Editing a nanobody against a thiamine-binding protein domain

An arginine stands on a helix of our target with an aspartate as its very next neighbour, so a binder arriving here meets opposite charges side by side. The target is a thiamine-binding protein domain-containing protein from an Acidimicrobiia bacterium, and the binder is a nanobody. Every structure and binding effect described here is a computational prediction, with nothing measured.

The target sequence: MGIVHIEFFVEPFSEGSPGPHVEAAIAAFEDLGIATDVGPFATTAAGEPERLAQAVAVMIRDATQAGATRIALRLERPGLEPPDAPARAGDE

The starting nanobody: EVQLLESGGGLVQPGGSLRLSCAASGRIKDILFMAWFRQAPGKERELVSEIRYSGRKNYADSVKGRFTISRDNSKNTLYLQMNSLKPEDTAVYYCNAFIFSDSVLADYWGQGTLVTVSS

Predicted complex (target, then binder):
């Protein structure tokens, strides 16, 4: 099984002042040894599918207990083109 | 099946000490965290202390400096060393763990062990 990428977003979100629910979501991944890259409104991480599933389960529990009202997430395998992706122009 | 078994409760005088143990058994792939909760009569259950997968520990304010949580990963066993016990520590103490077993990730709870602190 290959490496999977995850992007997640936790609400409510206040720029510059993340609440305990946002901190809990990030900590869920980092406590399991999964490094996160915290962006302006979403956080990304990568790992084996089973390990990410564990981290997501911890995130859901901890972030909701700490006040999250919405958690959005997206998982994808890197390097696969969508079936409809246009060909690159002019390079070849 | 995953089970949590607590031990070490009892009657102790104020200022005394007890050590609680919680052994996790069954098919366990990972323990994502373990914790102690307590419930006094007529009160809501409250978190006493937890230890996260990484080993990070958290304590309720009411027990900081008096209680120490630890674990032995080779035995899947959680401990709570309770020192300087006070009457307000009287409660049923519950072990809780968030465990990945085979294909299931779930909360598990022990049956509880009674701690009574009284003269």
């Amino acid at each position: 099984m290959g490496i999977v990428h995850i992007e997640f977003f936790v609400e409510p979100f206040s720029e510059g002042s993340p609440g305990p629910h946002v901190e809990a979501a990030i900590a869920a991944f980092e406590d399991l040894g999964i490094a996160t890259d915290v962006g302006p409104f979403a956080t990304t991480a990568a790992g084996e599918p089973e390990r990410l599933a564990q981290a997501v389960a911890v995130m859901i529990r901890d972030a909701t207990q700490a006040g999250a009202t919405r958690i959005a997430l997206r998982l994808e395998r890197p390097g696969l083109e969508p079936p409809d992706a246009p060909a690159r122009a002019g390079d070849e | 099946e995953v089970q949590l078994l607590e031990s070490g409760g009892g009657l102790v005088q104020p200022g005394g000490s007890l050590r609680l143990s919680c052994a996790a058994s069954g098919r366990i792939k990972d323990i994502l965290f373990m914790a102690w909760f307590r419930q006094a009569p007529g009160k809501e259950r409250e978190l006493v202390s937890e230890i996260r997968y990484s080993g990070r520990k958290n304590y309720a304010d009411s027990v900081k400096g008096r209680f120490t949580i630890s674990r032995d990963n080779s035995k899947n066993t959680l401990y709570l060393q309770m020192n300087s016990l006070k009457p307000e520590d009287t409660a049923v103490y519950y072990c809780n763990a968030f465990i990945f077993s085979d294909s299931v990730l779930a909360d598990y709870w022990g049956q509880g062990t009674l701690v009574t602190v009284s003269s």

Residues are numbered sequentially along each chain, with no antibody numbering scheme. The neighbouring charges are the target's Arg61 and Asp62. Its helical site also offers charged Asp31, Glu50 and Arg51, polar Gln54, and nonpolar Leu32, Ala57 and Val58. The nanobody reaches these with all three binding loops, CDR1, CDR2 and CDR3. Each trial edits the best design so far, which we call the parent sequence.

The first trial is D30E, in CDR1. The binder's Asp30 forms a salt bridge with the target's Arg51 and a hydrogen bond to its Gln54. With D30E, the complex is predicted to be more loosely bound, and the parent sequence stays. No reliable pose emerges. Glutamate keeps the charge but adds a carbon, so reach may matter, though there are no contacts to confirm it.

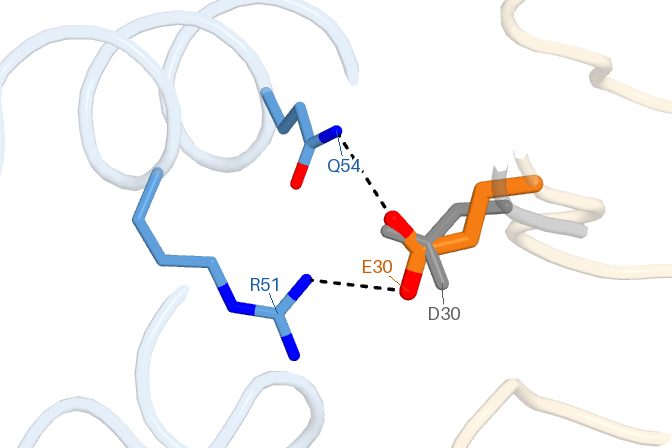
D30E beside the target's Arg51 and Gln54, with the old side chain in gray, the new one in orange and target residues in blue. Each close-up shows one of several predicted models, with close polar atoms joined by dashes; a bond that most other predictions lack is treated as absent in the text.

Trial 2 is F100D, in CDR3, where the binder's Phe100 rests against the target's Glu50. Carrying F100D, the nanobody is predicted to be a stronger binder, and this becomes the parent sequence. Asp100 hydrogen-bonds to the target's Gln54. Elsewhere, the binder's Arg52 gains a salt bridge to the target's Asp31, while its Tyr53 and Ser54 lose backbone hydrogen bonds to that residue. A polar partner for glutamine plausibly suits this spot better than a ring beside a carboxylate.

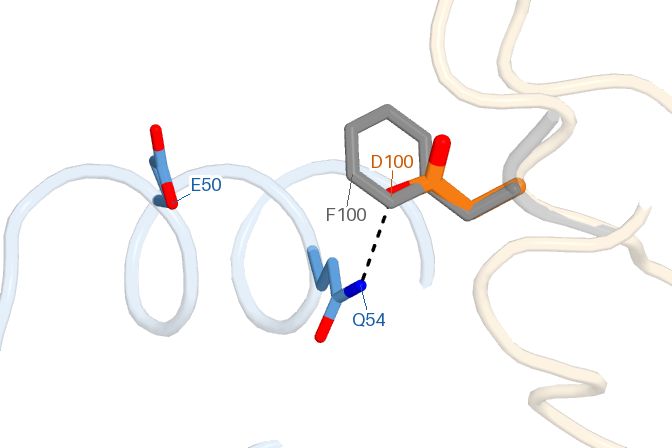
F100D with the target's Glu50 and Gln54.

Trial 3, D30N, changes the binder aspartate that holds the target's Arg51 and Gln54. The edit weakens predicted affinity and is dropped. Asn30 only grazes those two residues. Asparagine is nearly the same shape as aspartate but neutral, which suggests that the charge helps hold this contact together.

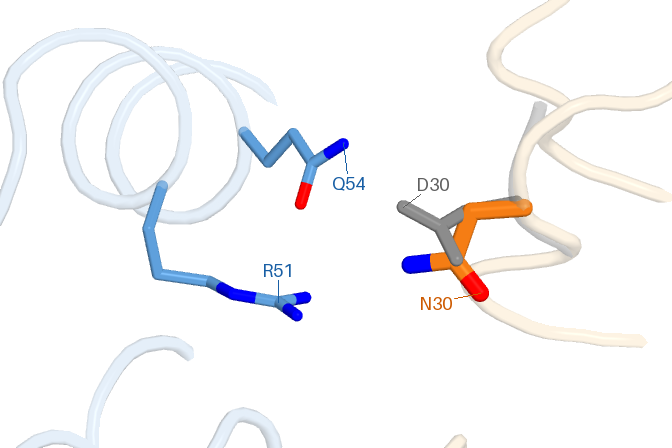
D30N with the target's Arg51 and Gln54.

Trial 4 is R52Y, in CDR2. The binder's Arg52 lies against the target's Asp31 and forms salt bridges with both Asp31 and Asp62. The modelled interface with R52Y is far worse than that of the parent sequence, and no dependable pose is found. The likely reason is that tyrosine has no positive charge to offer the two acids.

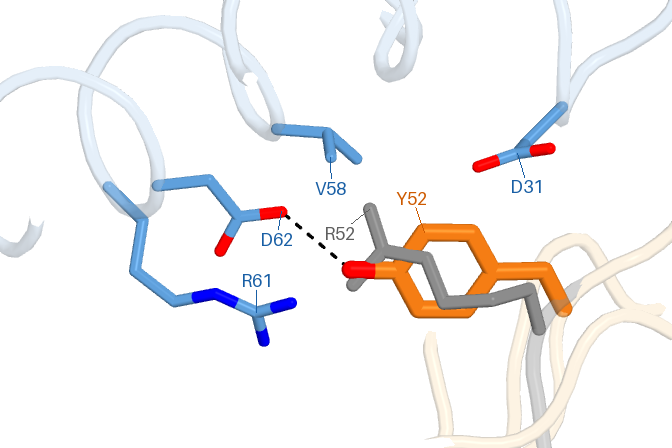
R52Y with the target's Asp31, Val58, Arg61 and Asp62.

Trial 5 puts histidine in place of the binder's Asp30, the partner of the target's Arg51 and Gln54. With D30H, the complex is expected to be much more loosely bound, and its geometry is uncertain. A bulkier, mostly neutral ring is presumably a poor substitute for a carboxylate facing arginine.

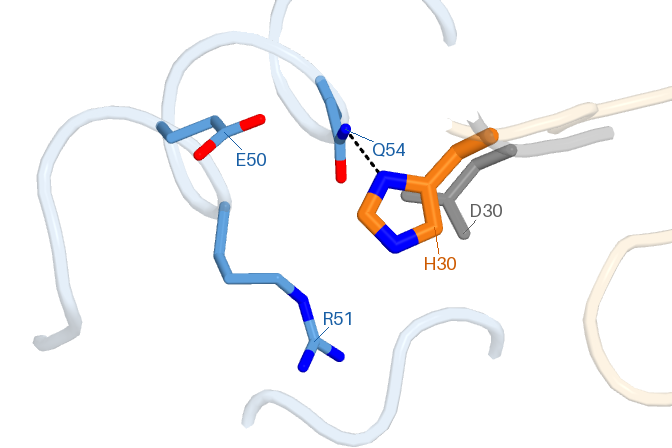
D30H with the target's Glu50, Arg51 and Gln54.

Trial 6 is R52Y/F98M. The binder's Arg52 bridges the target's Asp31 and Asp62, while Phe98, in CDR3, lies across the target's Ala57, Val58 and Arg61. Carrying both edits, the nanobody is predicted to be a far weaker binder, with no trustworthy pose. R52Y does similar damage alone, so we cannot tell what the methionine contributes.

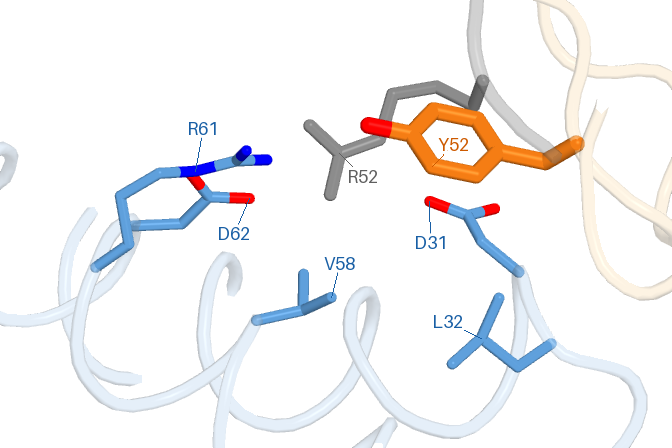
The R52Y edit of this pair, with the target's Asp31, Leu32, Val58, Arg61 and Asp62.

Trial 7 is F33D/L105V. The binder's Phe33, in CDR1, leans on the target's Arg61, and Leu105, in CDR3, now sits against the target's Gln54. The pair greatly improves predicted affinity, and both edits enter the parent sequence. Asp33 forms a salt bridge with Arg61, although it also comes close to the like charge of the target's Asp62. Val105 settles on the target's Ala57. The new charge pair, the snug nonpolar contact or simply the reduced bulk could be responsible, and neither edit can take the credit alone.

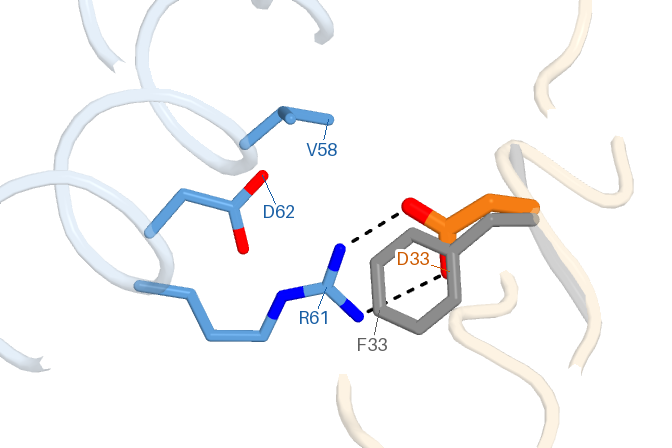
The F33D edit of this pair, with the target's Val58, Arg61 and Asp62.

Trial 8 is D30L/S54A. The binder's Asp30 pairs with the target's Arg51 and Gln54. Its Ser54, in CDR2, nestles against the target's Asp31, with a backbone-to-backbone hydrogen bond at this stage as well as a side-chain one. The computed interface is far worse, so the parent sequence stands. Leu30 only skims the target's Leu32, Arg51 and Gln54, and Ala54 hardly reaches Asp31. The two chains' Leu32 residues now meet, but the binder's Tyr53 stops packing against Arg51. Each edit removes a polar group that had a partner, so either or both could explain the loss.

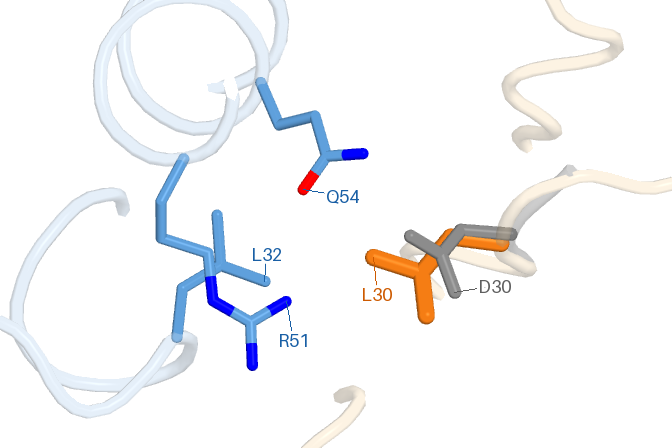
The D30L edit of this pair, with the target's Leu32, Arg51 and Gln54.

Trial 9 is D33V. The binder's Asp33 has a salt bridge to the target's Arg61 and sits near its Asp62. With D33V, the complex is predicted to be more tightly bound, and valine joins the parent sequence. Val33 makes only faint contact with Arg61, but the binder's Asn96 now hydrogen-bonds to that arginine, and its Asp107 packs against it in addition to an existing salt bridge. A small neutral residue probably removes the repulsion from Asp62 while letting CDR3 look after Arg61.

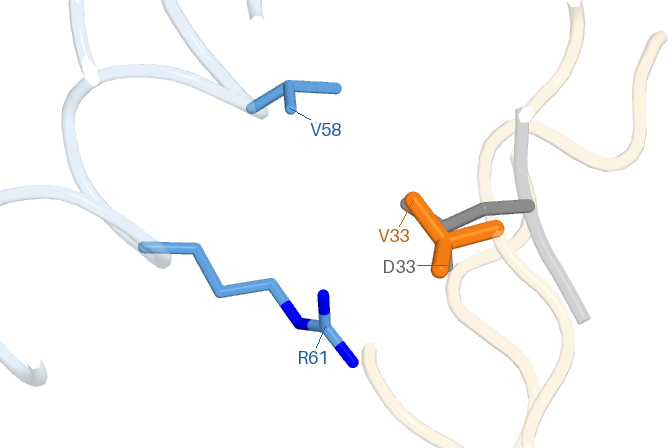
D33V with the target's Val58 and Arg61.

Trial 10 is R52G. The binder's Arg52 still spans the target's Asp31 and Asp62, close to the like-charged Arg61. Carrying R52G, the nanobody is expected to be a much weaker binder, and it has no convincing pose. Any relief from repulsion by Arg61 appears to count for little against losing two salt bridges.

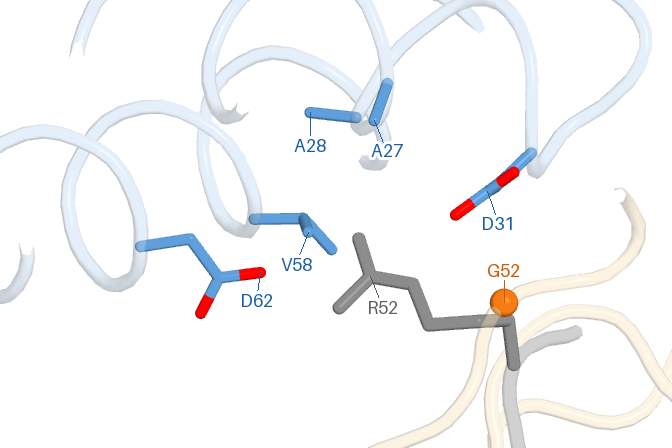
R52G with the target's Ala27, Ala28, Asp31, Val58 and Asp62.

Trial 11 is D30N/F98I, changing the binder's contact with the target's Arg51 and Gln54 along with its ring over Ala57, Val58 and Arg61. The pair sharply weakens predicted affinity and is discarded. Ile98 touches the same three residues, but Asn30 merely brushes Gln54. The binder also loses Tyr53's hydrogen bond to Arg51, Ser54's backbone bond to Asp31 and Asp107's packing on Arg61. Its Val33 reaches the target's Val58, and its own Glu50 pairs with Arg61 while nearing the like-charged Asp62. D30N is unfavorable alone in an earlier parent sequence, so isoleucine's share of the loss is unclear.

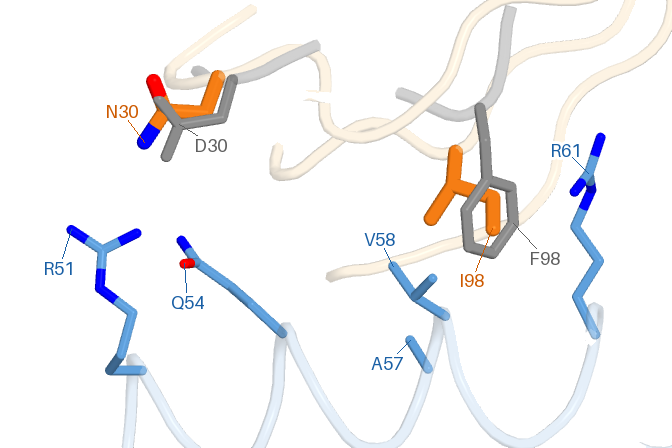
D30N/F98I with the target's Arg51, Gln54, Ala57, Val58 and Arg61.

Trial 12 is D30E/V105M. The binder's Asp30 engages the target's Arg51 and Gln54, and Val105 touches its Ala57. The modelled interface is about as good as that of the parent sequence, which is retained. Glu30 keeps both the salt bridge and the hydrogen bond, while Met105 spreads over the target's Ala53, Gln54 and Ala57. Glutamate can evidently fit in this setting, so its length is no fixed obstacle. The edits may each be neutral, or they may offset one another.

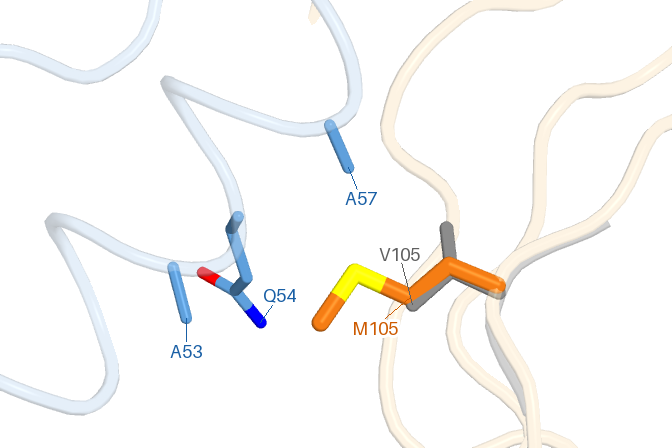
The V105M edit of this pair, with the target's Ala53, Gln54 and Ala57.

Trial 13 is F98V, at the binder's ring covering the target's Ala57, Val58 and Arg61. With F98V, the complex is predicted to be far more loosely bound. Val98 reaches only Arg61, and a new contact between the binder's Val33 and Val58 does not make up the difference. This patch seems to need a large nonpolar side chain to cover it.

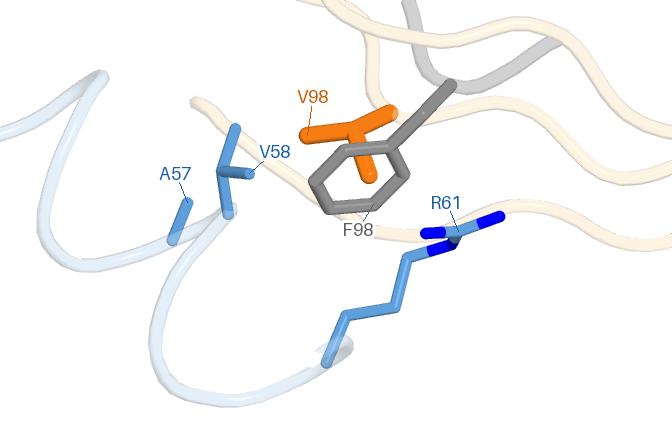
F98V with the target's Ala57, Val58 and Arg61.

Trial 14 is R52Q, at the binder arginine linking the target's Asp31 and Asp62. Carrying R52Q, the nanobody is computed to be a far weaker binder, and its placement is unresolved. Glutamine can donate hydrogen bonds but is shorter and uncharged, so polarity alone appears insufficient here.

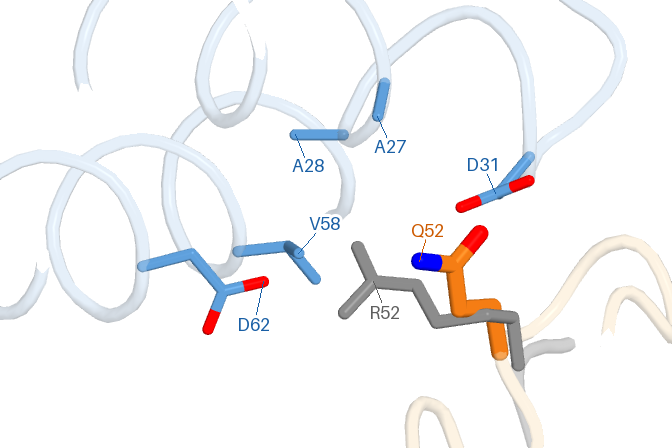
R52Q laid onto the earlier design's pose, with the target's Ala27, Ala28, Asp31, Val58 and Asp62.

Trial 15 is D107A, in CDR3. The binder's Asp107 lies against the target's Arg61 and forms a salt bridge with it. The edit lowers predicted affinity and is not kept. Ala107 has no lasting contact with the target, and the missing charge pair is the likely cost.

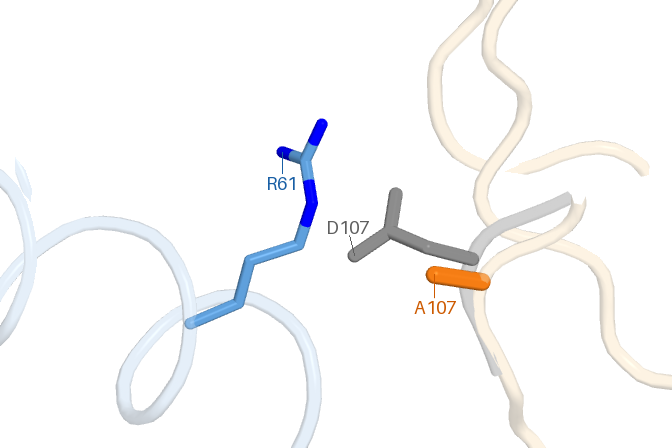
D107A with the target's Arg61.

Trial 16 is R52W, replacing the binder's salt bridges to the target's Asp31 and Asp62 with a large aromatic side chain. The predicted interface is far worse than that of the parent sequence, and no credible pose appears. Tryptophan joins tyrosine, glycine and glutamine, which differ widely in size but all lack the positive charge these acids seem to need.

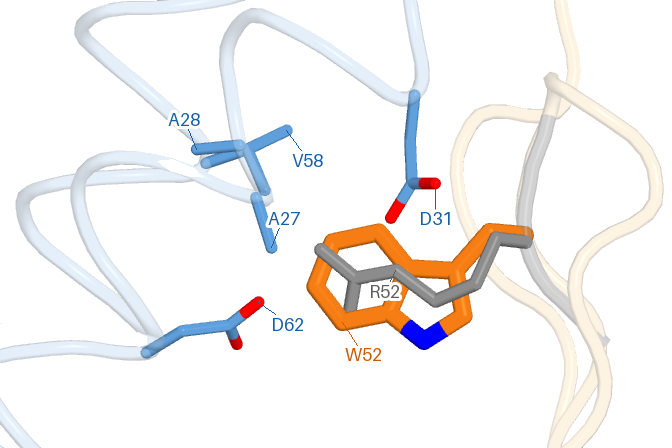
R52W laid onto the earlier design's pose, with the target's Ala27, Ala28, Asp31, Val58 and Asp62.

The best design overall comes from trial 9 and differs from the start by F33V/F100D/L105V. It is predicted to bind far better than the starting nanobody, and its interface is modelled with confidence.

Its sequence: EVQLLESGGGLVQPGGSLRLSCAASGRIKDILVMAWFRQAPGKERELVSEIRYSGRKNYADSVKGRFTISRDNSKNTLYLQMNSLKPEDTAVYYCNAFIDSDSVVADYWGQGTLVTVSS

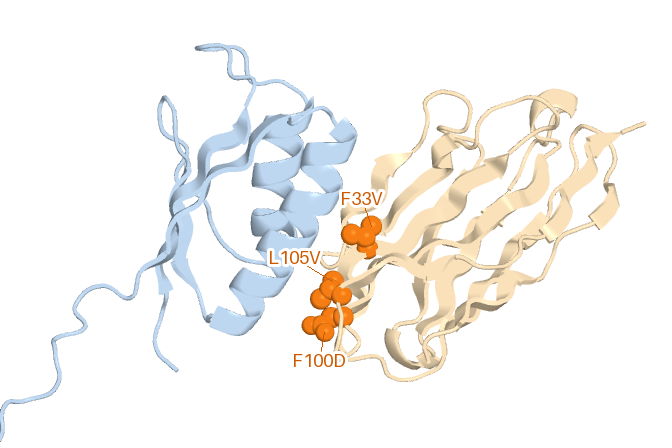
The whole final complex, with the target in pale blue, the binder in pale orange and the side chains that differ from the start as orange spheres.

For this target, the predictions favor charges placed opposite specific partners, around a well-covered nonpolar patch. The binder's Arg52 spans the target's Asp31 and Asp62, with Ser54 and Arg56 also holding Asp31. Binder position 30 wants an acid for the target's Arg51 and Gln54, with aspartate the safer choice. The binder's Phe98 covers the target's Ala57, Val58 and Arg61, its Asp107 pairs with Arg61, and its Asp100 suits Gln54. Valine is the favored residue tried at position 33, and it also serves at 105, though that edit is never tested alone. The binder's Lys29, Leu32, Tyr53 and Asn96 make contacts too, but are never varied.

The predictions argue against neutral residues at binder positions 30 and 52, shrinking Phe98 to valine, and stripping the acid from 107. They also prefer valine to an acid at 33, where a salt bridge to the target's Arg61 brings the binder close to the negative charge of Asp62 next door.